Nanobody substitutions against a Euryarchaeota archaeon chaperonin

The target was a chaperonin from Euryarchaeota archaeon, possibly a single domain of it.

Target sequence: MRVLGNNVLVTQAEAETTTAGGIILQNDISSGNKPAVVISYGNGEEVTKMQLVAENKVFLDWSKSMPVELDGLKCAVIDCQHIKLIIE

Starting nanobody, numbered sequentially along the chain: EVQLVESGGGVVQPGGSLRLSCVASRIDVRRRLMAWYRQTPGNQRDWLATILTEDVINYADSVKGRFTVSRDNAKNTVYLQMNSLRPEDTALYYCRDSIGDYWGQGTLVTVSS

Folding the sequences together gives this model.
């Protein structure tokens, strides 16, 4: 698999779908307050400048992401311009 | 080139347990999306479990609660702990590097009395 251009492949750091109290965290693609975990990234100039490594956590504009599923994980592809913060 | 070597397969009775290992070379399992699959003759490989971090793990419904994926980054190894084994778990088990699209050669698990 190869991420193209300035795109970044991320997944959500999801809690389990239920807790003992039945709290369900929807896959909140629109929620800007949930970090994503970086899986891979392209070789474009702008994304390379970000110096990402796998397992970095990032905050991004989920409304700009394209959802994909990879090996049973819910993931998203997003252009690096829509990543707002990197948690080291 | 990347090599993935599975081990730990064998013959076990129903209800038994096995732990499979996948030792990687030339990649760092810490930096890779790693998965376990299994295959029976004449069928496609079935996804079982995926690990990116200790907090980012998922399982197929058929094995959830019975199988646990984990890793030891110091040994560059991914594990699949299989409990409460059933005859339908009989298969060739594969480890995969999802990003690089590399597969091991597989380790055979046979569950029979």
């Amino acid at each position: 698999m190869r991420v193209l251009g300035n795109n970044v492949l991320v997944t959500q750091a999801e809690a389990e779908t239920t807790t003992a109290g039945g709290i369900i965290l929807q896959n909140d693609i629109s929620s800007g307050n949930k970090p994503a975990v970086v899986i891979s990234y392209g070789n474009g100039e702008e994304v390379t400048k970000m110096q990402l490594v796998a397992e970095n956590k990032v905050f991004l504009d989920w409304s700009k992401s394209m959802p994909v599923e990879l090996d049973g994980l819910k993931c998203a592809v997003i252009d690096c311009q829509h990543i707002k913060l990197i948690i080291e | 080139e990347v090599q993935l070597v599975e081990s730990g397969g064998g013959v076990v009775q129903p209800g038994g347990s096995l732990r499979l290992s996948c030792v990687a070379s030339r990649i760092d399992v810490r930096r890779r999306l790693m998965a376990w699959y299994r295959q029976t003759p004449g069928n496609q490989r079935d996804w079982l479990a995926t690990i990116l971090t200790e907090d980012v793990i998922n399982y197929a419904d058929s094995v959830k609660g019975r199988f646990t994926v984990s890793r030891d980054n110091a040994k560059n190894t991914v594990y699949l702990q299989m409990n409460s084994l059933r005859p339908e778990d009989t298969a060739l088990y594969y480890c995969r590097d999802s990003i690089g699209d590399y597969w091991g050669q597989g380790t055979l698990v046979t569950v029979s009395s």

All structures and all effects of sequence changes were computed, not measured.

Step 1 changed the nanobody's arginine 30 to methionine, arginine 96 to asparagine and isoleucine 99 to proline. Predicted affinity was far lower, and the parent sequence was kept. The variant could not be placed reliably. In the parent, CDR1 Arg30 only grazed target Glu55, but in CDR3, Arg96 formed a salt bridge with target Asp71, and Ile99 lay against target Met1 and Ile39, hydrogen-bonding backbone to backbone with Met1. Asparagine has no charge and proline no backbone NH, so either could have been costly.

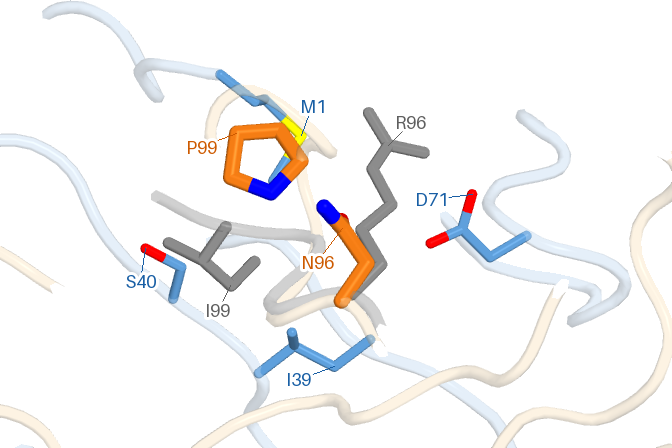
Isoleucine 99 to proline and arginine 96 to asparagine, laid onto the parent's pose near target Met1, Ile39 and Asp71, with old side chains gray, new ones orange and target residues blue. Throughout, dashed lines are the polar contacts of just the one model drawn; the description keeps to bonds found in a majority of the models.

Step 2 took threonine 50 to valine and isoleucine 57 to arginine, both in CDR2. The modelled interaction was essentially unchanged, and neither was adopted. Thr50 had hydrogen-bonded to the backbone of target Asp71 and rested against Leu73. Valine, similar in shape but without a hydroxyl, made only light contact there. Arg57 brushed target Thr18 and Thr19, where isoleucine had made no lasting contact. The threonine's bond may have been dispensable, or the arginine may have offset its loss.

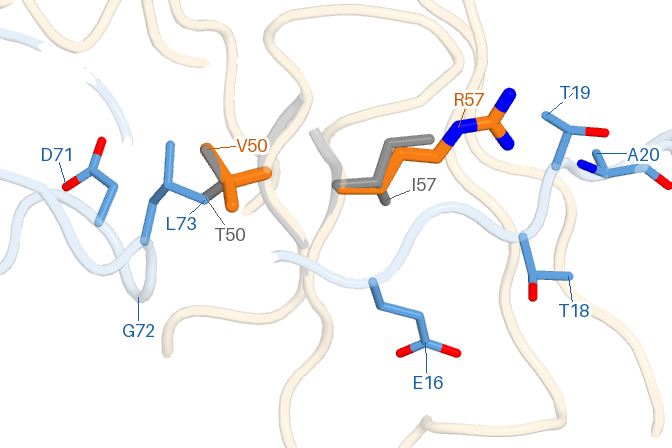
Threonine 50 to valine and isoleucine 57 to arginine, with the parent laid onto the new pose near target Thr18, Thr19, Asp71 and Leu73.

Step 3 paired arginine 31 to phenylalanine with threonine 50 to lysine. The modelled interaction became much weaker, and the pair was dropped. No dependable pose emerged. CDR1 Arg31 had rested on target Ala54, and Thr50 had sat close against Asp71 and Leu73. A long, charged lysine may not have fitted where threonine and valine did, though the aromatic ring at 31 could also have been responsible.

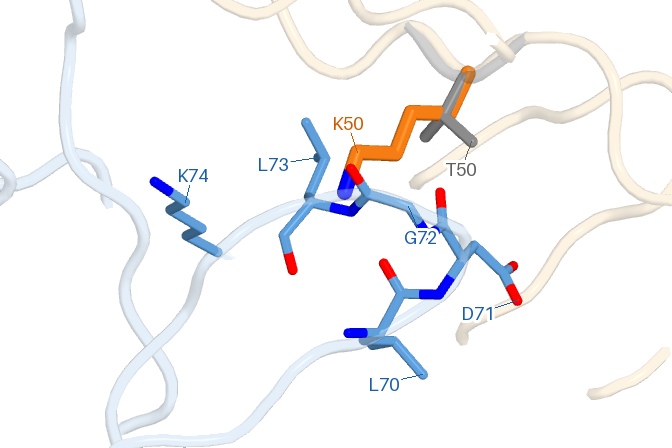
Threonine 50 to lysine, laid onto the parent's pose beside target Asp71, Gly72 and Leu73.

In step 4, the substitutions were alanine 35 to leucine, leucine 52 to asparagine and isoleucine 99 to threonine. Predicted affinity fell steeply, so the parent sequence stayed. The variant's placement was uncertain. Ala35 had sat directly against target Asp71, where leucine might have crowded the site. Leu52 had covered target Val37 and Ile39, and Ile99 had covered Met1 and Ile39, so polar replacements plausibly suited this hydrophobic surface poorly. The effects could not be separated.

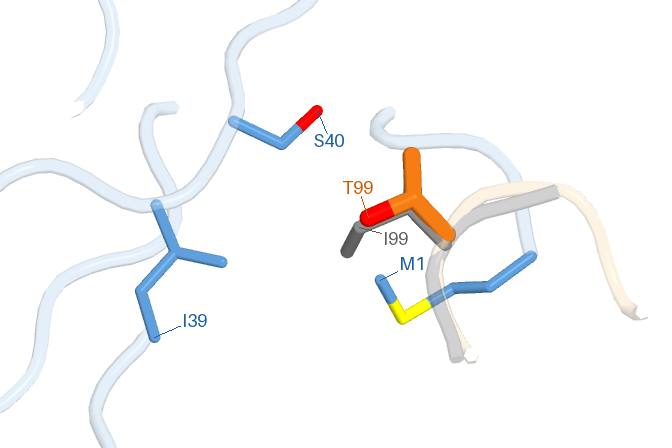
Isoleucine 99 to threonine, laid onto the parent's pose near target Met1 and Ile39.

Step 5 changed asparagine 58 to lysine and serine 98 to threonine. Predicted affinity was higher, and both entered the parent sequence. In CDR2, Lys58 gave up the asparagine's hydrogen bond to the backbone of target Gly72 and only skimmed Gly72 and Leu73. In CDR3, Thr98 kept the serine's hydrogen bond and close contact with target Asp71. Nanobody Leu33 also shifted its contact from target Leu70 to Ile39. Threonine's extra methyl may have steadied the hydroxyl, but neither substitution was tested alone.

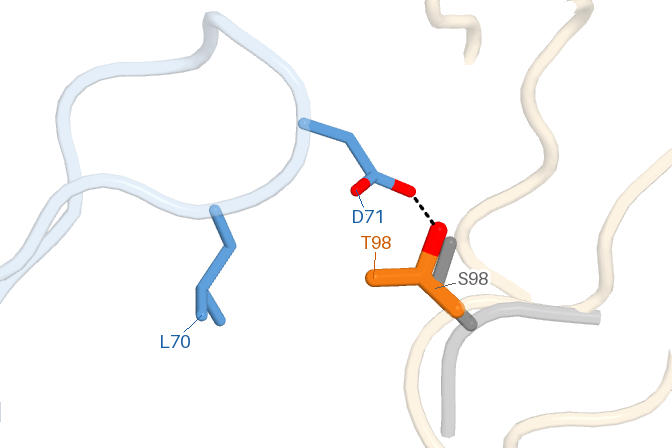
Serine 98 to threonine, beside target Leu70 and Asp71.

Step 6 made one substitution, isoleucine 99 to leucine. The modelled interaction grew stronger, and Leu99 was carried forward. It preserved the backbone hydrogen bond and side-chain contact with target Met1 while exchanging target Ile39 for Leu9. Leucine branches farther from the backbone than isoleucine, which probably helped it reach that strand residue. Elsewhere, nanobody Arg31 gained contact with target Val53 and Glu55, including a hydrogen bond from its backbone to Glu55, while Leu52 lost target Val37.

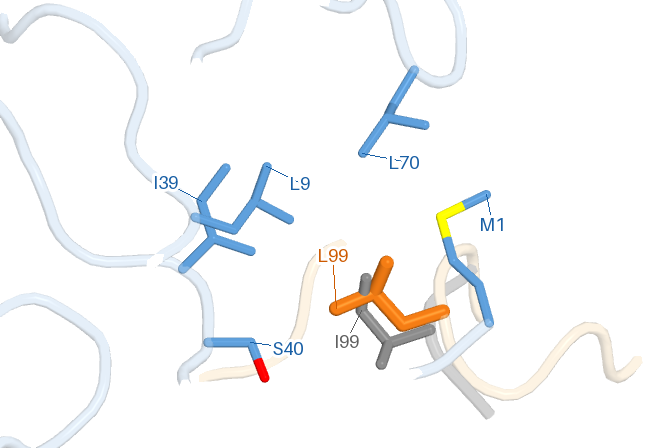
Isoleucine 99 to leucine, among target Met1, Leu9 and Ile39.

Step 7 combined leucine 33 to alanine with leucine 99 to isoleucine. Predicted affinity was much lower, and neither was retained. CDR1 Leu33 had spanned target Ile39 and Leu73, whereas alanine just grazed Leu73. Ile99 kept the backbone bond to target Met1 but returned to Ile39 and lost Leu9, and Arg31 lost its recent contacts. The reversal at 99 undid a known gain, and shortening residue 33 probably added to the cost by uncovering hydrophobic surface.

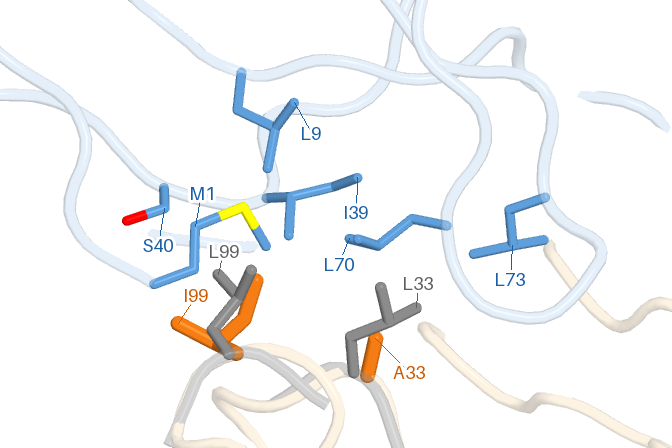
Leucine 99 to isoleucine and leucine 33 to alanine, near target Met1, Leu9, Ile39 and Leu73.

Step 8 changed leucine 33 to isoleucine and tyrosine 59 to glycine. The modelled interaction weakened, leaving the parent sequence in place. Ile33 still met target Ile39 but lay against Leu70 instead of Leu73. Gly59 lost the tyrosine's faint contact with target Glu16, and Arg31 again lost Val53 and Glu55. Either the altered branching at 33 or a more flexible CDR2 backbone could have accounted for the result.

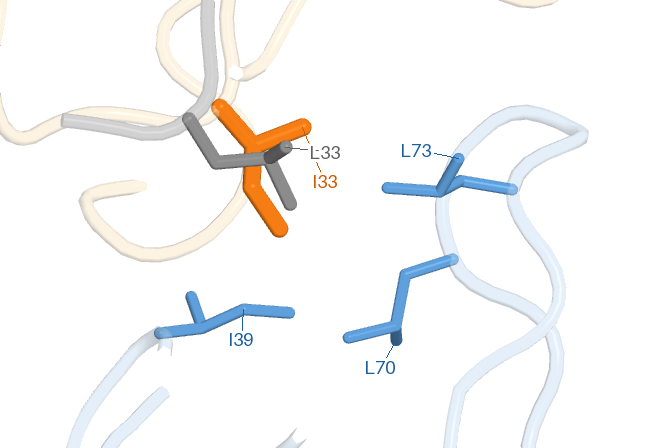
Leucine 33 to isoleucine, near target Ile39, Leu70 and Leu73.

Step 9 took glycine 100 to serine. Predicted affinity held level, and the glycine was kept. Neither residue made lasting contact with the target from this CDR3 position. Nanobody Leu52 regained target Val37 while Arg31 lost Val53 and Glu55, which suggested that those Arg31 contacts could come and go at little cost.

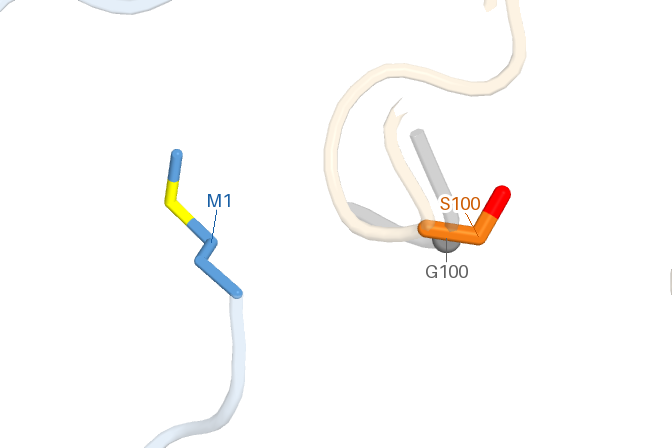
Glycine 100 to serine, with target Met1 nearby.

Step 10 brought together threonine 53 to serine, isoleucine 57 to lysine and glycine 100 to serine. There was no appreciable change in the modelled interaction, and none was adopted. In CDR2, Ser53 lay against target Glu55 as threonine had, so the methyl seemed unnecessary. Lys57 lost the isoleucine's marginal contact with target Glu16, and Ser100 again had no steady partner.

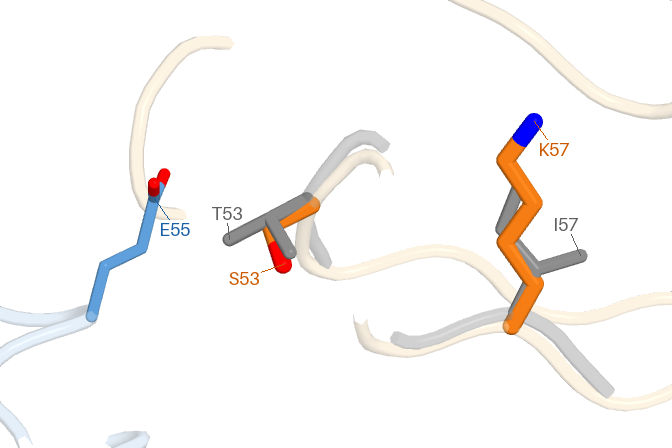
Threonine 53 to serine and isoleucine 57 to lysine, with target Glu55.

Step 11 changed leucine 52 to arginine, valine 56 to glycine and arginine 96 to lysine. The modelled interaction was far weaker, and all three were discarded. Arg52 formed a salt bridge with target Glu55 in place of the leucine's contact with Ile39. Gly56 lost the valine's contacts with target Val37 and Leu73, and Arg31 lost Val53 and Glu55. Lys96 preserved the salt bridge to target Asp71. The likeliest reading was that a new charge pair could not repay the hydrophobic contact lost from CDR2.

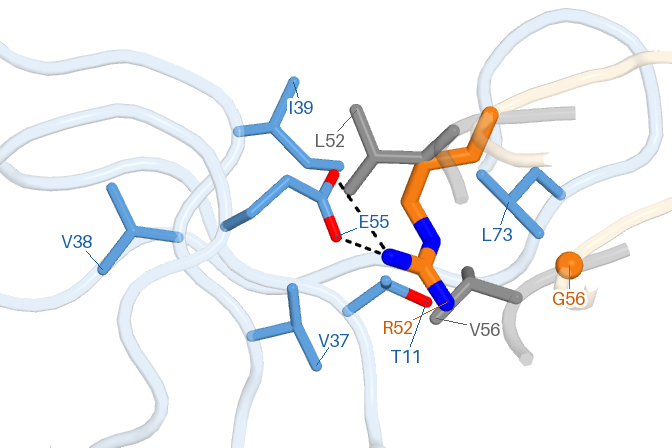
Leucine 52 to arginine and valine 56 to glycine, near target Val37, Ile39, Glu55 and Leu73.

In step 12, the substitutions were threonine 50 to valine, leucine 52 to isoleucine and leucine 99 to threonine. Predicted affinity dropped sharply, and the parent sequence stood. No reliable arrangement was found for the complex. Val50 had been tolerated in step 2, so suspicion fell more on the others. Isoleucine changed the shape presented to target Ile39, and threonine was probably too short and polar to replace leucine against target Met1 and Leu9.

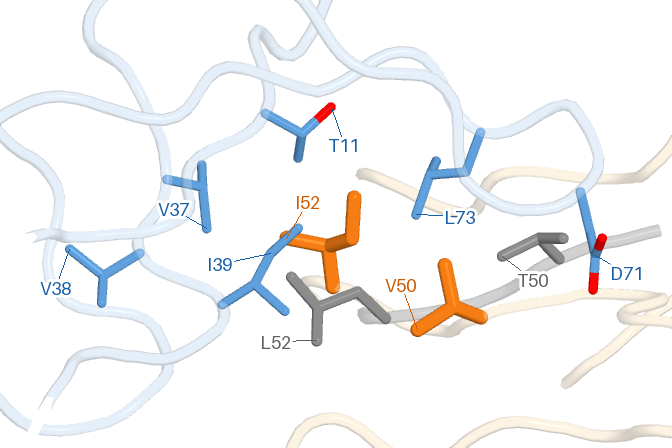
Leucine 52 to isoleucine and threonine 50 to valine, near target Val37, Ile39, Asp71 and Leu73.

Step 13 changed aspartate 28 to isoleucine, valine 29 to isoleucine and isoleucine 57 to lysine. Predicted affinity rose, and all three joined the parent sequence. None of the new residues touched the target steadily, and target Glu55 lost both its hydrogen bond to the Arg31 backbone and its salt bridge with framework Arg71. The contacts did not explain the gain. Lys57 had been part of a neutral combination in step 10, so an indirect effect on the shape of CDR1 was one possibility.

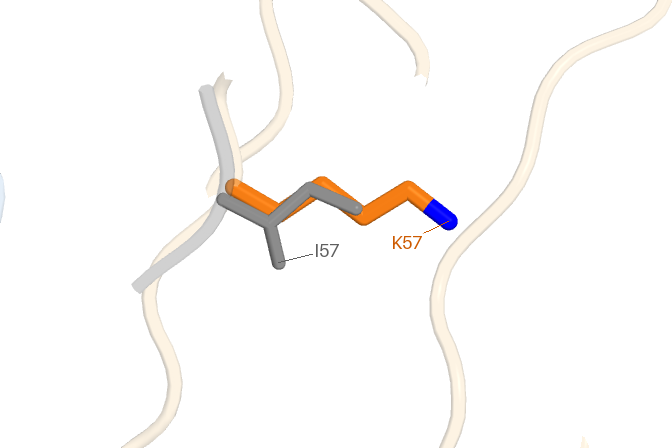
Isoleucine 57 to lysine, with no target residue close enough to be drawn.

Step 14 took arginine 31 to isoleucine, lysine 58 to histidine and threonine 98 to tyrosine. The modelled interaction weakened greatly, and none was kept. The variant had no trustworthy pose. Arg31 had lain along target Val53, Ala54 and Glu55, while Lys58 had only skimmed Gly72 and Leu73. Thr98 had hydrogen-bonded to target Asp71 at close range, which the much larger tyrosine was unlikely to reproduce, although its effect was not isolated.

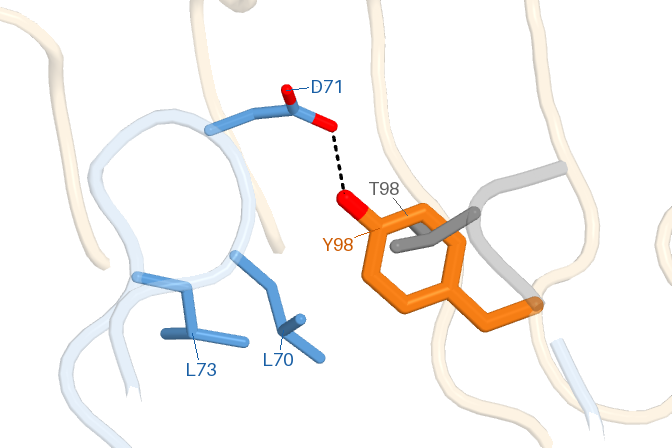
Threonine 98 to tyrosine, laid onto the parent's pose near target Leu70, Asp71 and Leu73.

Step 15 changed only threonine 98 to asparagine. Predicted affinity was far lower, so threonine remained. Asn98 still touched and hydrogen-bonded to target Asp71, and the Arg31 backbone regained its bond to Glu55. However, Arg96 kept only its salt bridge to Asp71, losing its snug fit there, and Leu99 lost target Leu9. The larger amide may have displaced its CDR3 neighbours in a way that serine and threonine did not.

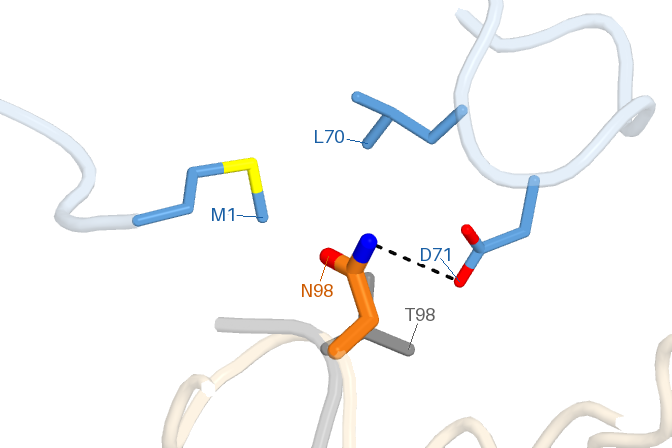
Threonine 98 to asparagine, near target Met1, Leu70 and Asp71.

Step 16 tested leucine 33 to isoleucine by itself. The modelled interaction was weaker, and leucine was retained. Firm contact with target Ile39 and Leu73 gave way to glancing contact with those residues and Leu70, although nanobody Leu52 picked up Ile39 and Val56 picked up Leu73. Together with step 8, this suggested that leucine's shape mattered here as well as its hydrophobicity.

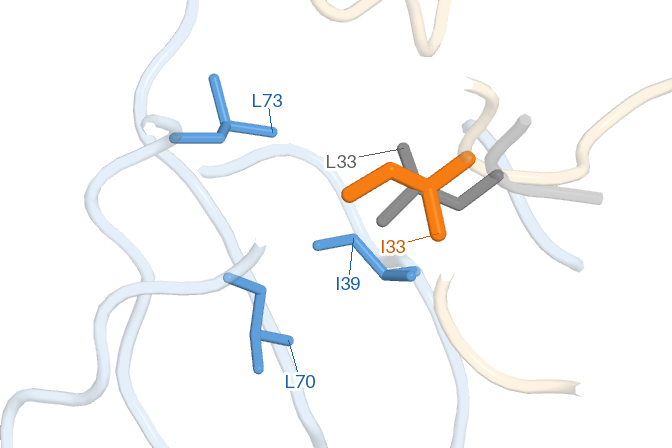
Leucine 33 to isoleucine, beside target Ile39, Leu70 and Leu73.

The best design was the parent sequence from step 13, carrying Ile28, Ile29, Lys57, Lys58, Thr98 and Leu99. Its predicted affinity was far higher than that of the starting nanobody, and its interface was modelled with confidence.

Best design: EVQLVESGGGVVQPGGSLRLSCVASRIIIRRRLMAWYRQTPGNQRDWLATILTEDVKKYADSVKGRFTVSRDNAKNTVYLQMNSLRPEDTALYYCRDTLGDYWGQGTLVTVSS

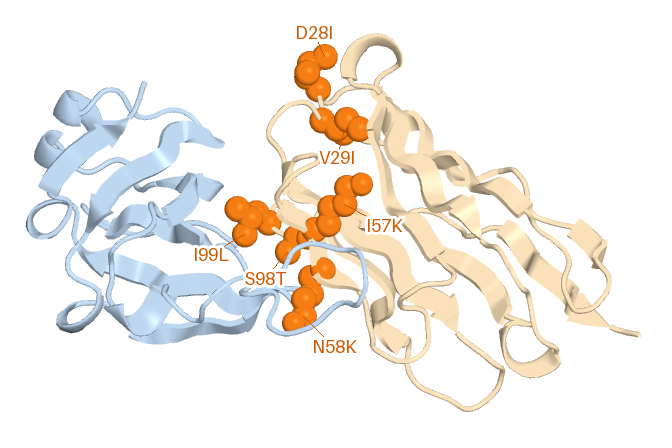
The whole final complex, with the target pale blue, the nanobody pale orange and side chains that differ from the start as orange spheres.

The predictions favored a binder that enclosed target Asp71 with polar groups. Nanobody Arg96 supplied a salt bridge, framework Tyr37 and CDR3 Thr98 supplied hydrogen bonds, and framework Trp47 and CDR2 Thr50 bonded to the aspartate's backbone, with little Ala35 alongside. Position 98 did best with a small hydroxyl side chain, and position 50 tolerated valine in one combination.

Around that centre, the predictions favored aliphatic side chains of particular shapes. Leucine beat isoleucine both at nanobody position 99, against target Met1 and Leu9, and at 33, against target Ile39 and Leu73. Val56 covered target Val37, and Arg31 and Thr53 lay along the edge formed by target residues 53 to 55, where polar bonds to Glu55 appeared dispensable.

The clearest substitutions to avoid were asparagine at 98 and isoleucine at 33 or 99. On the weaker evidence of combined changes, the predictions also disfavored bulk at 35, 50 or 98, polar residues at 52 or 99, proline at 99, shortening 33 or 56, replacing Arg31 with a hydrophobic residue, and removing the charge at 96.